# Designing a minibinder for a WXG100 protein

The target is a WXG100 family type VII secretion target from Bacilli, possibly one domain of the full protein. Its binding site runs mostly along helices and also takes in loop residues and a short strand near the N-terminus.

Target sequence: MGNVKIDAAKVAEAKKSAVIVEKSLEATHKKCKSVISYVEGASWSGKSRDAFLTFMELIEQYHADVKKNFKKQKKALNALEDYVEDFENTSYSKDVKRL

The binder has 65 residues, forming three helices and a short strand.

Starting design: NSEHAKRRLEFWRSRLERKAERTDDPKDKELLSLMIELLEADLAILNSPEFRDFEENAAEAIEPN

The two are predicted to dock like this:
């Protein structure tokens, strides 16, 4: 570990990009749900409405799948960040305190 | 994987575009257009420099000096 450097700048940049991407994915998913709710509450009726809601449910499911895949990548990034923190705390705090 | 997600979003976008072309009701066209916009927004995110930068920086965060 001490001979393999974790690039803190790369972690920080990945974290900034992850915030932007996650916010955008969350916003589009919420808008998809809002459209569904709007149609469900409107006075529109009939087979065309039902077909629309069926497609919207499938689209919402695929949007949720895209978010889920991104969250897995974000979890991996958070694990790297925790590893860096543990390394720094172990190396610095332990040496200072034991001296 | 993001490539699989892109292909599925492109499939549904194409299907909705064809349905919008066959639909004459202005209300239905408007709602289909909103669905297409949502799919295009997701595709834009997956194709964005920010998403690419995330994948590259996260993969390179542990490197030999």
């Amino acid at each position: 570990m001490g001979n393999v450097k974790i690039d803190a700048a790369k972690v920080a940049e990945a974290k900034k990009s992850a915030v932007i991407v996650e916010k955008s994915l969350e916003a589009t998913h919420k808008k998809c749900k809002s459209v569904i709710s709007y149609v469900e509450g409107a006075s529109w009726s009939g087979k065309s409405r039902d077909a629309f809601l069926t497609f919207m449910e499938l689209i919402e499911q695929y949007h949720a799948d895209v978010k889920k895949n991104f969250k897995k990548q974000k979890k991996a990034l958070n694990a790297l960040e925790d590893y860096v923190e543990d390394f720094e705390n172990t190396s610095y705090s332990k040496d200072v305190k034991r001296l | 994987n993001s490539e699989h997600a892109k292909r599925r979003l492109e499939f549904w976008r194409s299907r909705l575009e064809r349905k919008a072309e066959r639909t004459d009701d202005p209300k239905d066209k408007e709602l289909l257009s909103l669905m297409i916009e949502l799919l295009e927004a997701d595709l834009a995110i997956l194709n964005s420099p920010e998403f690419r930068d995330f994948e590259e920086n996260a993969a390179e965060a542990i490197e030999p000096n």

All structures and binding outcomes described here come from computation, not measurement. Each trial mutates the running best, initially the starting design, and is compared with it. Mutations carry forward only where stated.

## 1. What does L16F do in the first helix?

L16F leaves the ranking about the same. Leucine grazes target I59, whereas phenylalanine grazes target F55, so the larger ring seems to find little extra packing.

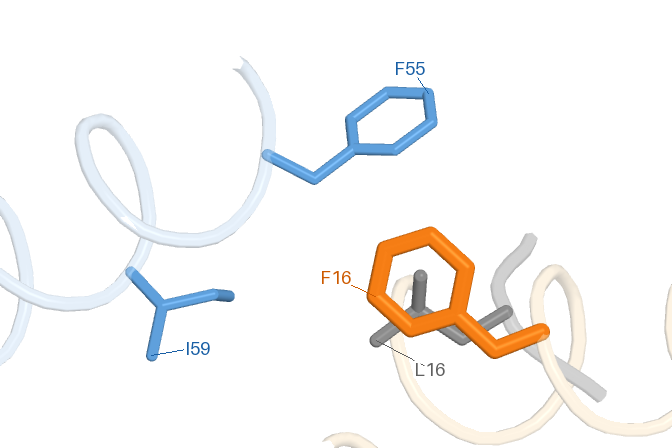
L16F beside target F55 and I59, with the old side chain gray, the new one orange and target residues blue. Only one of the repeated predictions is pictured each time, with dashes for its possible hydrogen bonds; the text goes by what most predictions agree on, which may be fewer bonds.

## 2. How does A5E+L31I+D53N fare?

This combination ranks better and becomes the running best. In the first helix, E5 reaches target Y62 with a hydrogen bond that alanine's side chain cannot make, while binder R8 loses its own bond there. In the second, I31 keeps leucine's contacts with target V39, W44 and F52 and adds Y38. Position 53 still only brushes target S17. The new contacts plausibly help, but no mutation is tested alone.

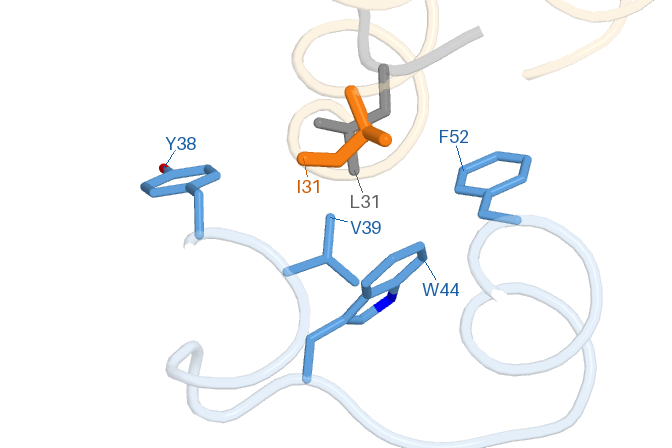
L31I among target Y38, V39, W44 and F52.

## 3. What follows from L38I+D42L+I62T?

The modelled interaction gets much weaker. Leucine cannot replace the hydrogen bonds from binder D42, in the second helix, to target T28 and H63. Nearby, I38 loses packing against the same pair, and T62 in the strand loses target V4. Any of these losses could contribute.

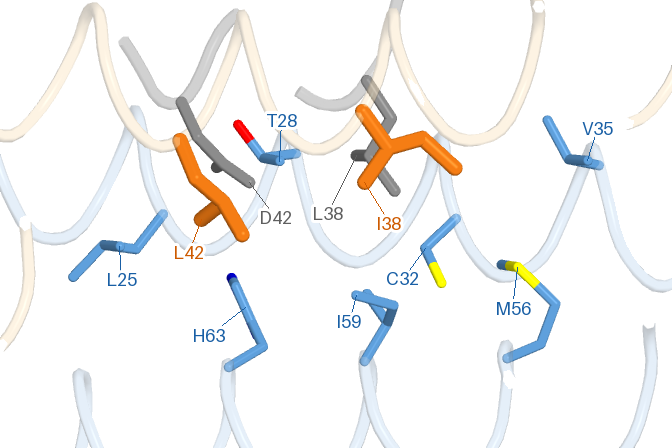
L38I and D42L near target T28, C32, V35 and H63.

## 4. Does F54Y+E63S change the ranking?

The pair ranks better and is carried forward. In the third helix, Y54 preserves the ring's packing with target A14, A18, F70 and L77 and adds a hydrogen bond to Q73. S63 keeps the backbone bond to target K5 while removing a negative charge that lay near target D7 in the starting design. Either change could explain the gain.

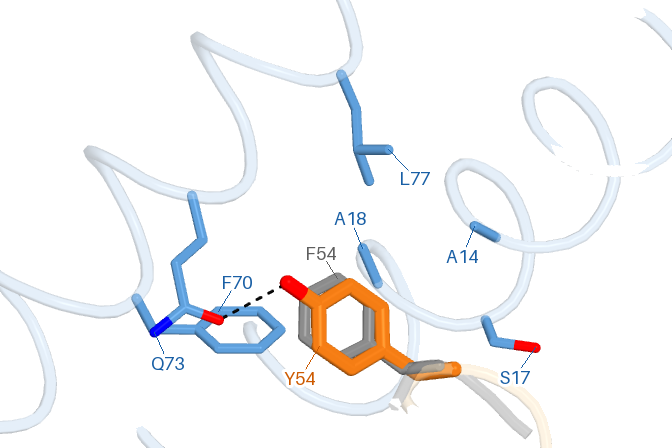
F54Y among target A14, A18, F70, Q73 and L77.

## 5. What happens with L9Y+A41S+A61K?

The design ranks far worse, and its position on the target becomes uncertain. Beforehand, L9 rests against target Y62, A41 skims target T28, and A61 nestles against target K10 and V11 with a backbone bond to D7. A long, positive lysine may fit poorly there, but the cause is unresolved.

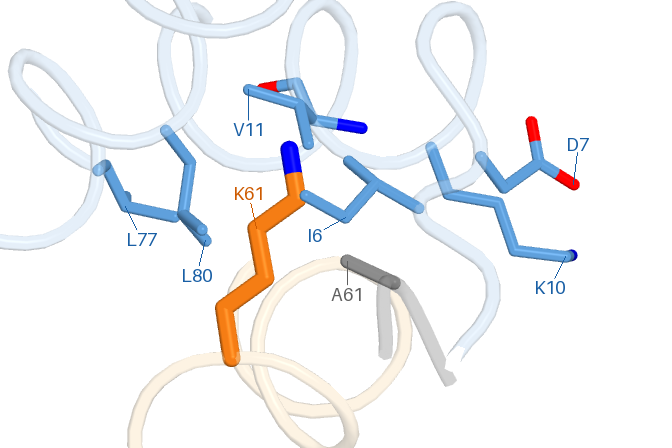
A61K laid onto the earlier design's pose, near target D7, K10 and V11.

## 6. How does E30V+L38F affect the second helix?

These mutations are expected to hurt considerably. Valine gives up glutamate's hydrogen bond to target Y38. F38 trades leucine's contacts with target T28 and H63 for V35 and M56, suggesting that the bulkier ring sits differently. The two effects cannot be separated.

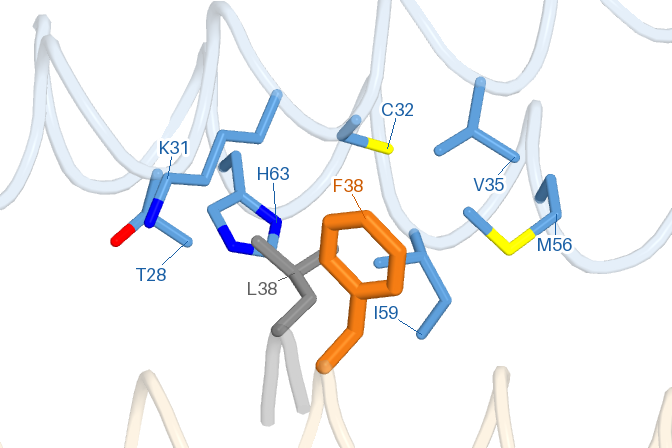
L38F among target T28, K31, C32, V35, M56 and H63.

## 7. What does P64L do in the strand?

P64L makes no clear difference to the ranking. Proline lightly touches target N3 and V4. Leucine packs against V4, but binder I62 loses that contact, so the changes may cancel.

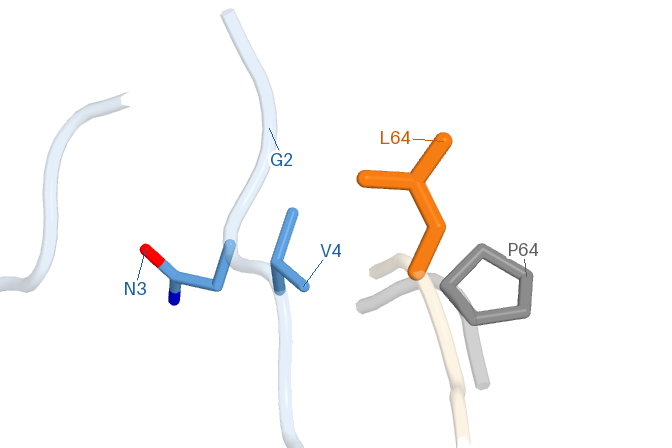
P64L beside target G2, N3 and V4.

## 8. What about P64Y?

P64Y also ranks about level with the running best. Tyrosine likewise takes over target V4 from binder I62, apparently relocating a contact without net benefit.

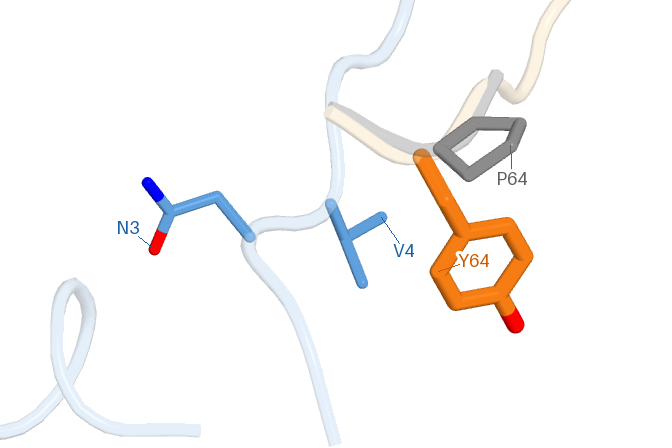
P64Y beside target N3 and V4.

## 9. What is the effect of D42G?

D42G greatly weakens the modelled interaction. Aspartate packs against target T28 and H63 and hydrogen-bonds to both, while glycine hardly reaches them. This single mutation isolates the importance of position 42, although glycine may also destabilize the helix.

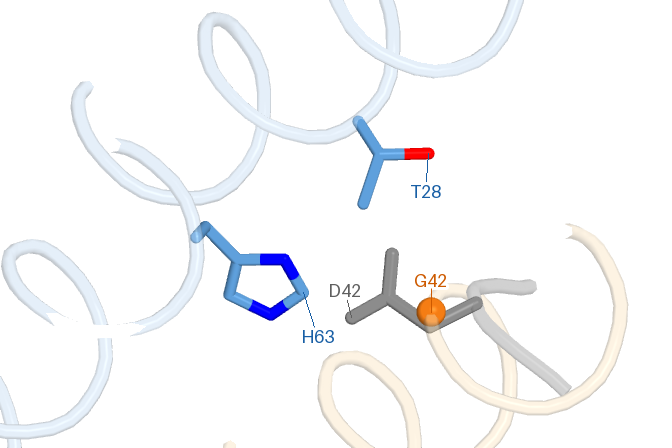
D42G beside target T28 and H63.

## 10. Where does I31K+Y54K rank?

It ranks far worse, with no reliable placement on the target. Before mutation, I31 lies against target V39 and F52, and Y54 against target A14, A18, F70 and L77. Burying charges in these hydrophobic patches is probably costly.

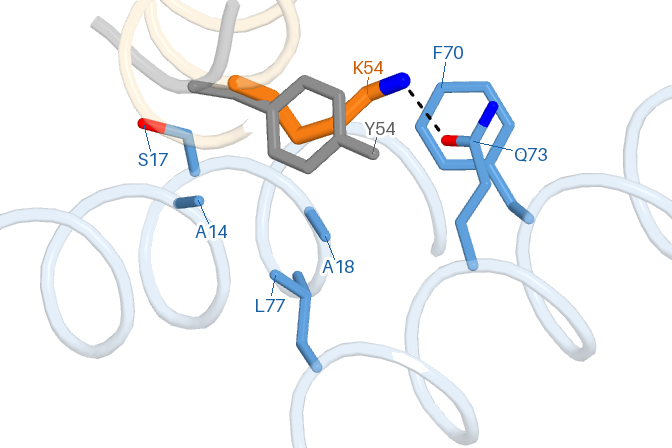
Y54K with target A14, A18, F70, Q73 and L77.

## 11. Does D28A make a difference?

D28A is expected to help, and it joins the running best. Early in the second helix, aspartate only grazes target S48, whereas alanine settles against target W44 and F52. A small nonpolar group likely suits these aromatic neighbours better than a charge does.

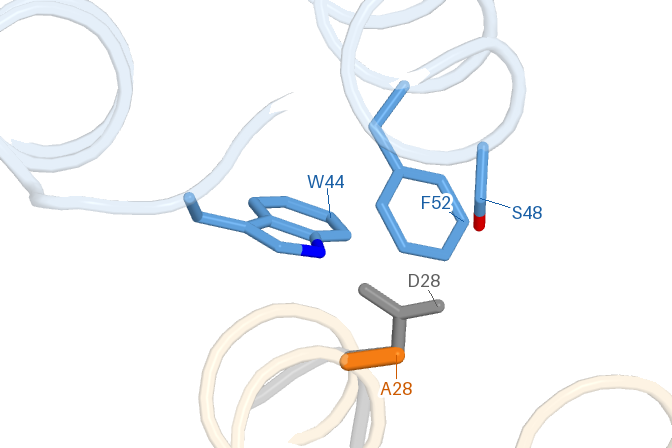
D28A near target W44, S48 and F52.

## 12. How does K27M+L32W+I45N compare?

The ranking holds roughly steady. M27 loses lysine's hydrogen bond to target Y38 but adds packing with target A42. W32 meets target F52 as leucine did, and N45 gives up isoleucine's packing with target S24 and L25. Gains and losses may balance.

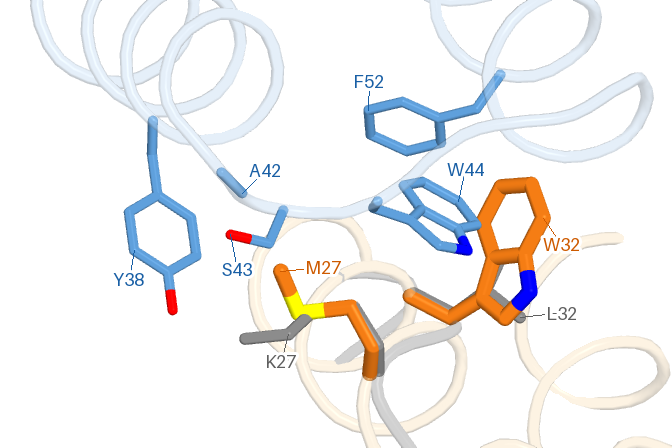
K27M and L32W near target Y38, A42, W44 and F52.

## 13. What comes of L32N+E37S?

The modelled interaction is essentially unchanged. N32 retains little of leucine's contact with target F52, and S37 replaces a salt bridge to target K31 with a hydrogen bond. Neither original contact appears essential.

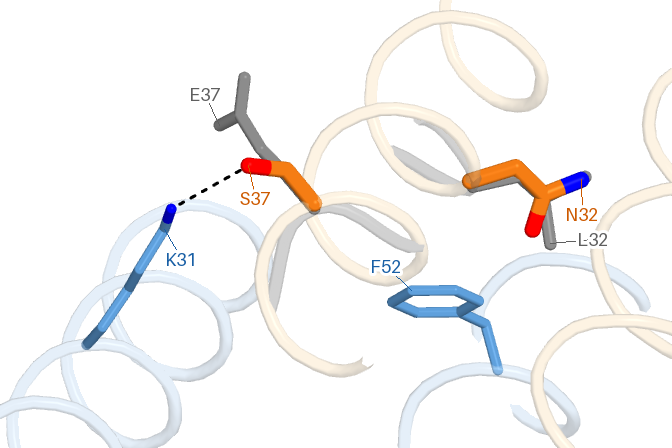
L32N and E37S with target K31 and F52.

## 14. How does the design respond to A58W+I62D?

It ranks much worse. Where alanine skims target A14, W58 reaches target A76 and L77, but D62 loses isoleucine's hold on target V4 and L80. Backbone bonds to target N3, K5 and D7 also vanish. The new charge, the bulky ring or both may disrupt the strand pairing.

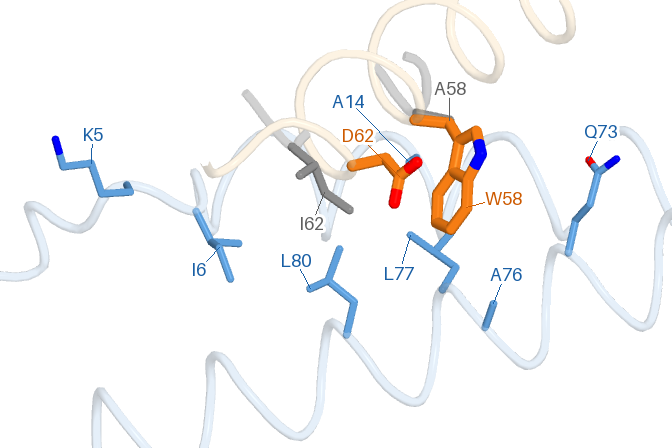
A58W and I62D near target K5, A76, L77 and L80.

## 15. What does E37D+Y54F+E60I change?

The modelled interaction gets weaker. The shorter D37 loses the salt bridge to target K31, the uncharged I60 loses the one to target K10, and F54 lacks the hydroxyl that bonds to target Q73. Backbone bonds to target K5 and D7 go too, so the cost may be shared.

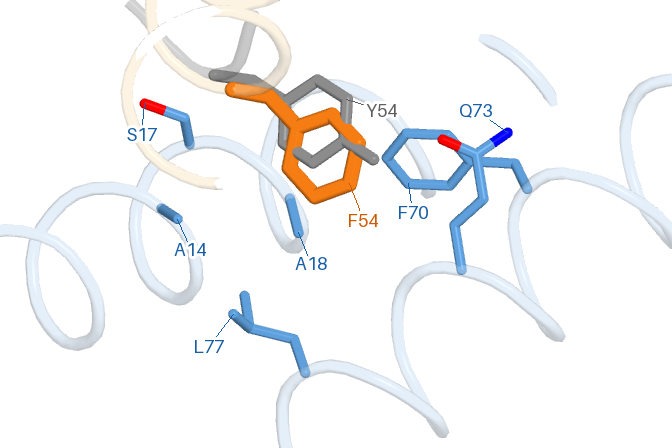
Y54F among target A14, A18, F70 and Q73.

## 16. How does I45F+Y54F fare?

This pair ranks worse. F45 exchanges target L25 for V21, and nearby binder D42 loses its bond to target T28. F54 shifts toward target S17 and V21, again without the Q73 bond. That fits a preference for tyrosine at 54 without proving it.

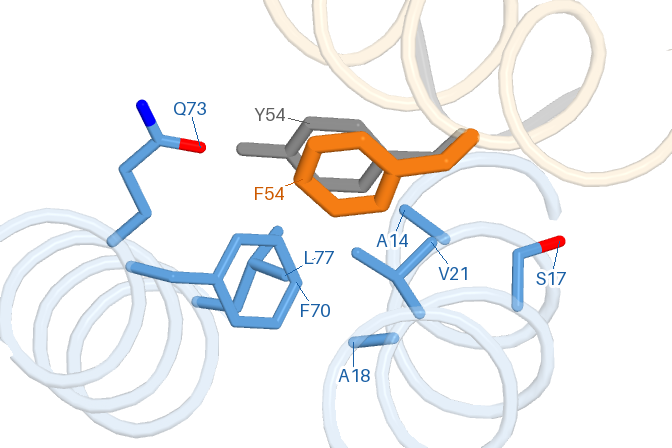
Y54F near target S17, A18, V21, F70 and Q73.

## 17. What results from R15K+L32N+M35A?

The modelled interaction gets stronger, and all three mutations are kept. Position 15 has no lasting target contact before or after, and N32 largely withdraws from target F52. A35 packs against target F52 in place of methionine's partners, F55 and M56. These contacts do not readily explain the gain.

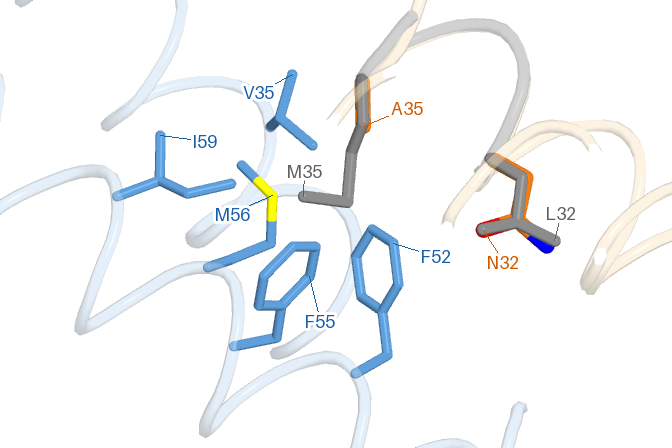
M35A and L32N near target F52, F55 and M56.

## 18. What does Y54I+A58I+A61S do in the third helix?

The set is expected to hurt. I54 loses tyrosine's bond to target Q73 and its packing with A14. S61 loses alanine's backbone bond to target D7 and its close fit with K10 and V11. I58 gains target L77, apparently too little to compensate.

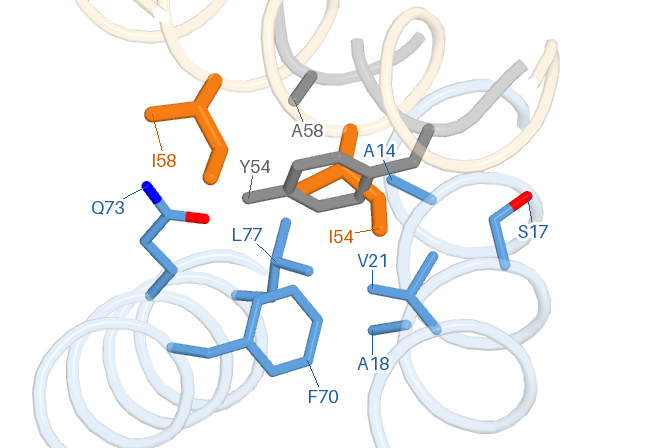
Y54I and A58I near target A14, F70, Q73 and L77.

## 19. Where does W12V+I45Q+Y54S rank?

It ranks far worse, and no dependable bound arrangement emerges. In the running best, W12 covers target F55, I59 and Y62, I45 meets target S24 and L25, and Y54 sits against target A14, A18 and F70. Smaller or more polar replacements probably remove too much hydrophobic packing at once.

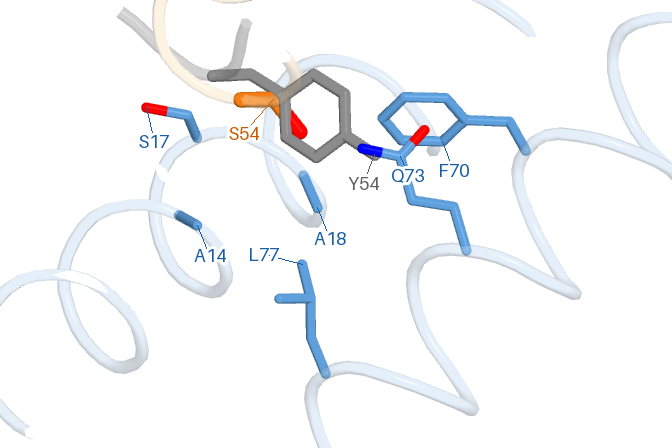
Y54S with target A14, A18, F70 and Q73.

## The final design

The overall best comes from trial 17 and carries A5E+R15K+D28A+L31I+L32N+M35A+D53N+F54Y+E63S. It ranks far better than the start, and its interface is predicted with confidence.

Final sequence: NSEHEKRRLEFWRSKLERKAERTDDPKAKEINSLAIELLEADLAILNSPEFRNYEENAAEAISPN

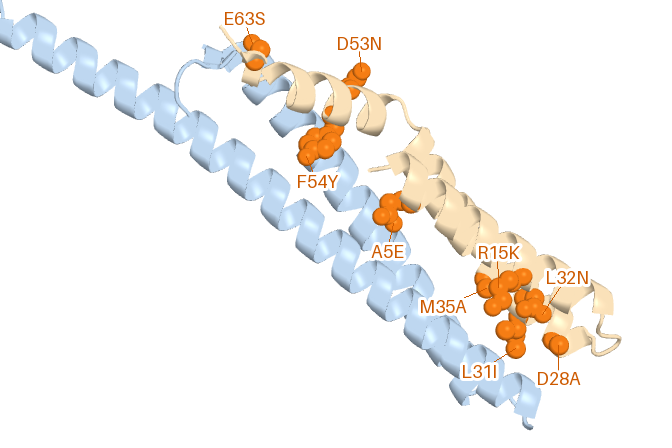
The final complex, with the target pale blue, the binder pale orange and side chains that differ from the start as orange spheres.

## What this target wants from a binder

Single mutations give the clearest evidence. The predictions favor aspartate over glycine at binder position 42, where it bonds to target T28 and H63, and alanine over aspartate at 28, beside target W44.

The other preferences are inferred from contacts and combined mutations. Along the binder's helices, the predictions favor a large aromatic at 12, aliphatic side chains at 31 and 38, and tyrosine at 54, which both packs and bonds to target Q73. Glutamates at 5, 30 and 60 supply polar partners for target Y62, Y38 and K10, respectively. A small alanine at binder position 61 and a hydrophobic isoleucine at 62 appear to support pairing with the target's strand.

Designs rank worse when their mutations include charges at binder positions 31, 54, 61 or 62, or bulky rings at 38 or 58, so the predictions favor avoiding these. Extra bulk at 16 or 64 brings no expected gain.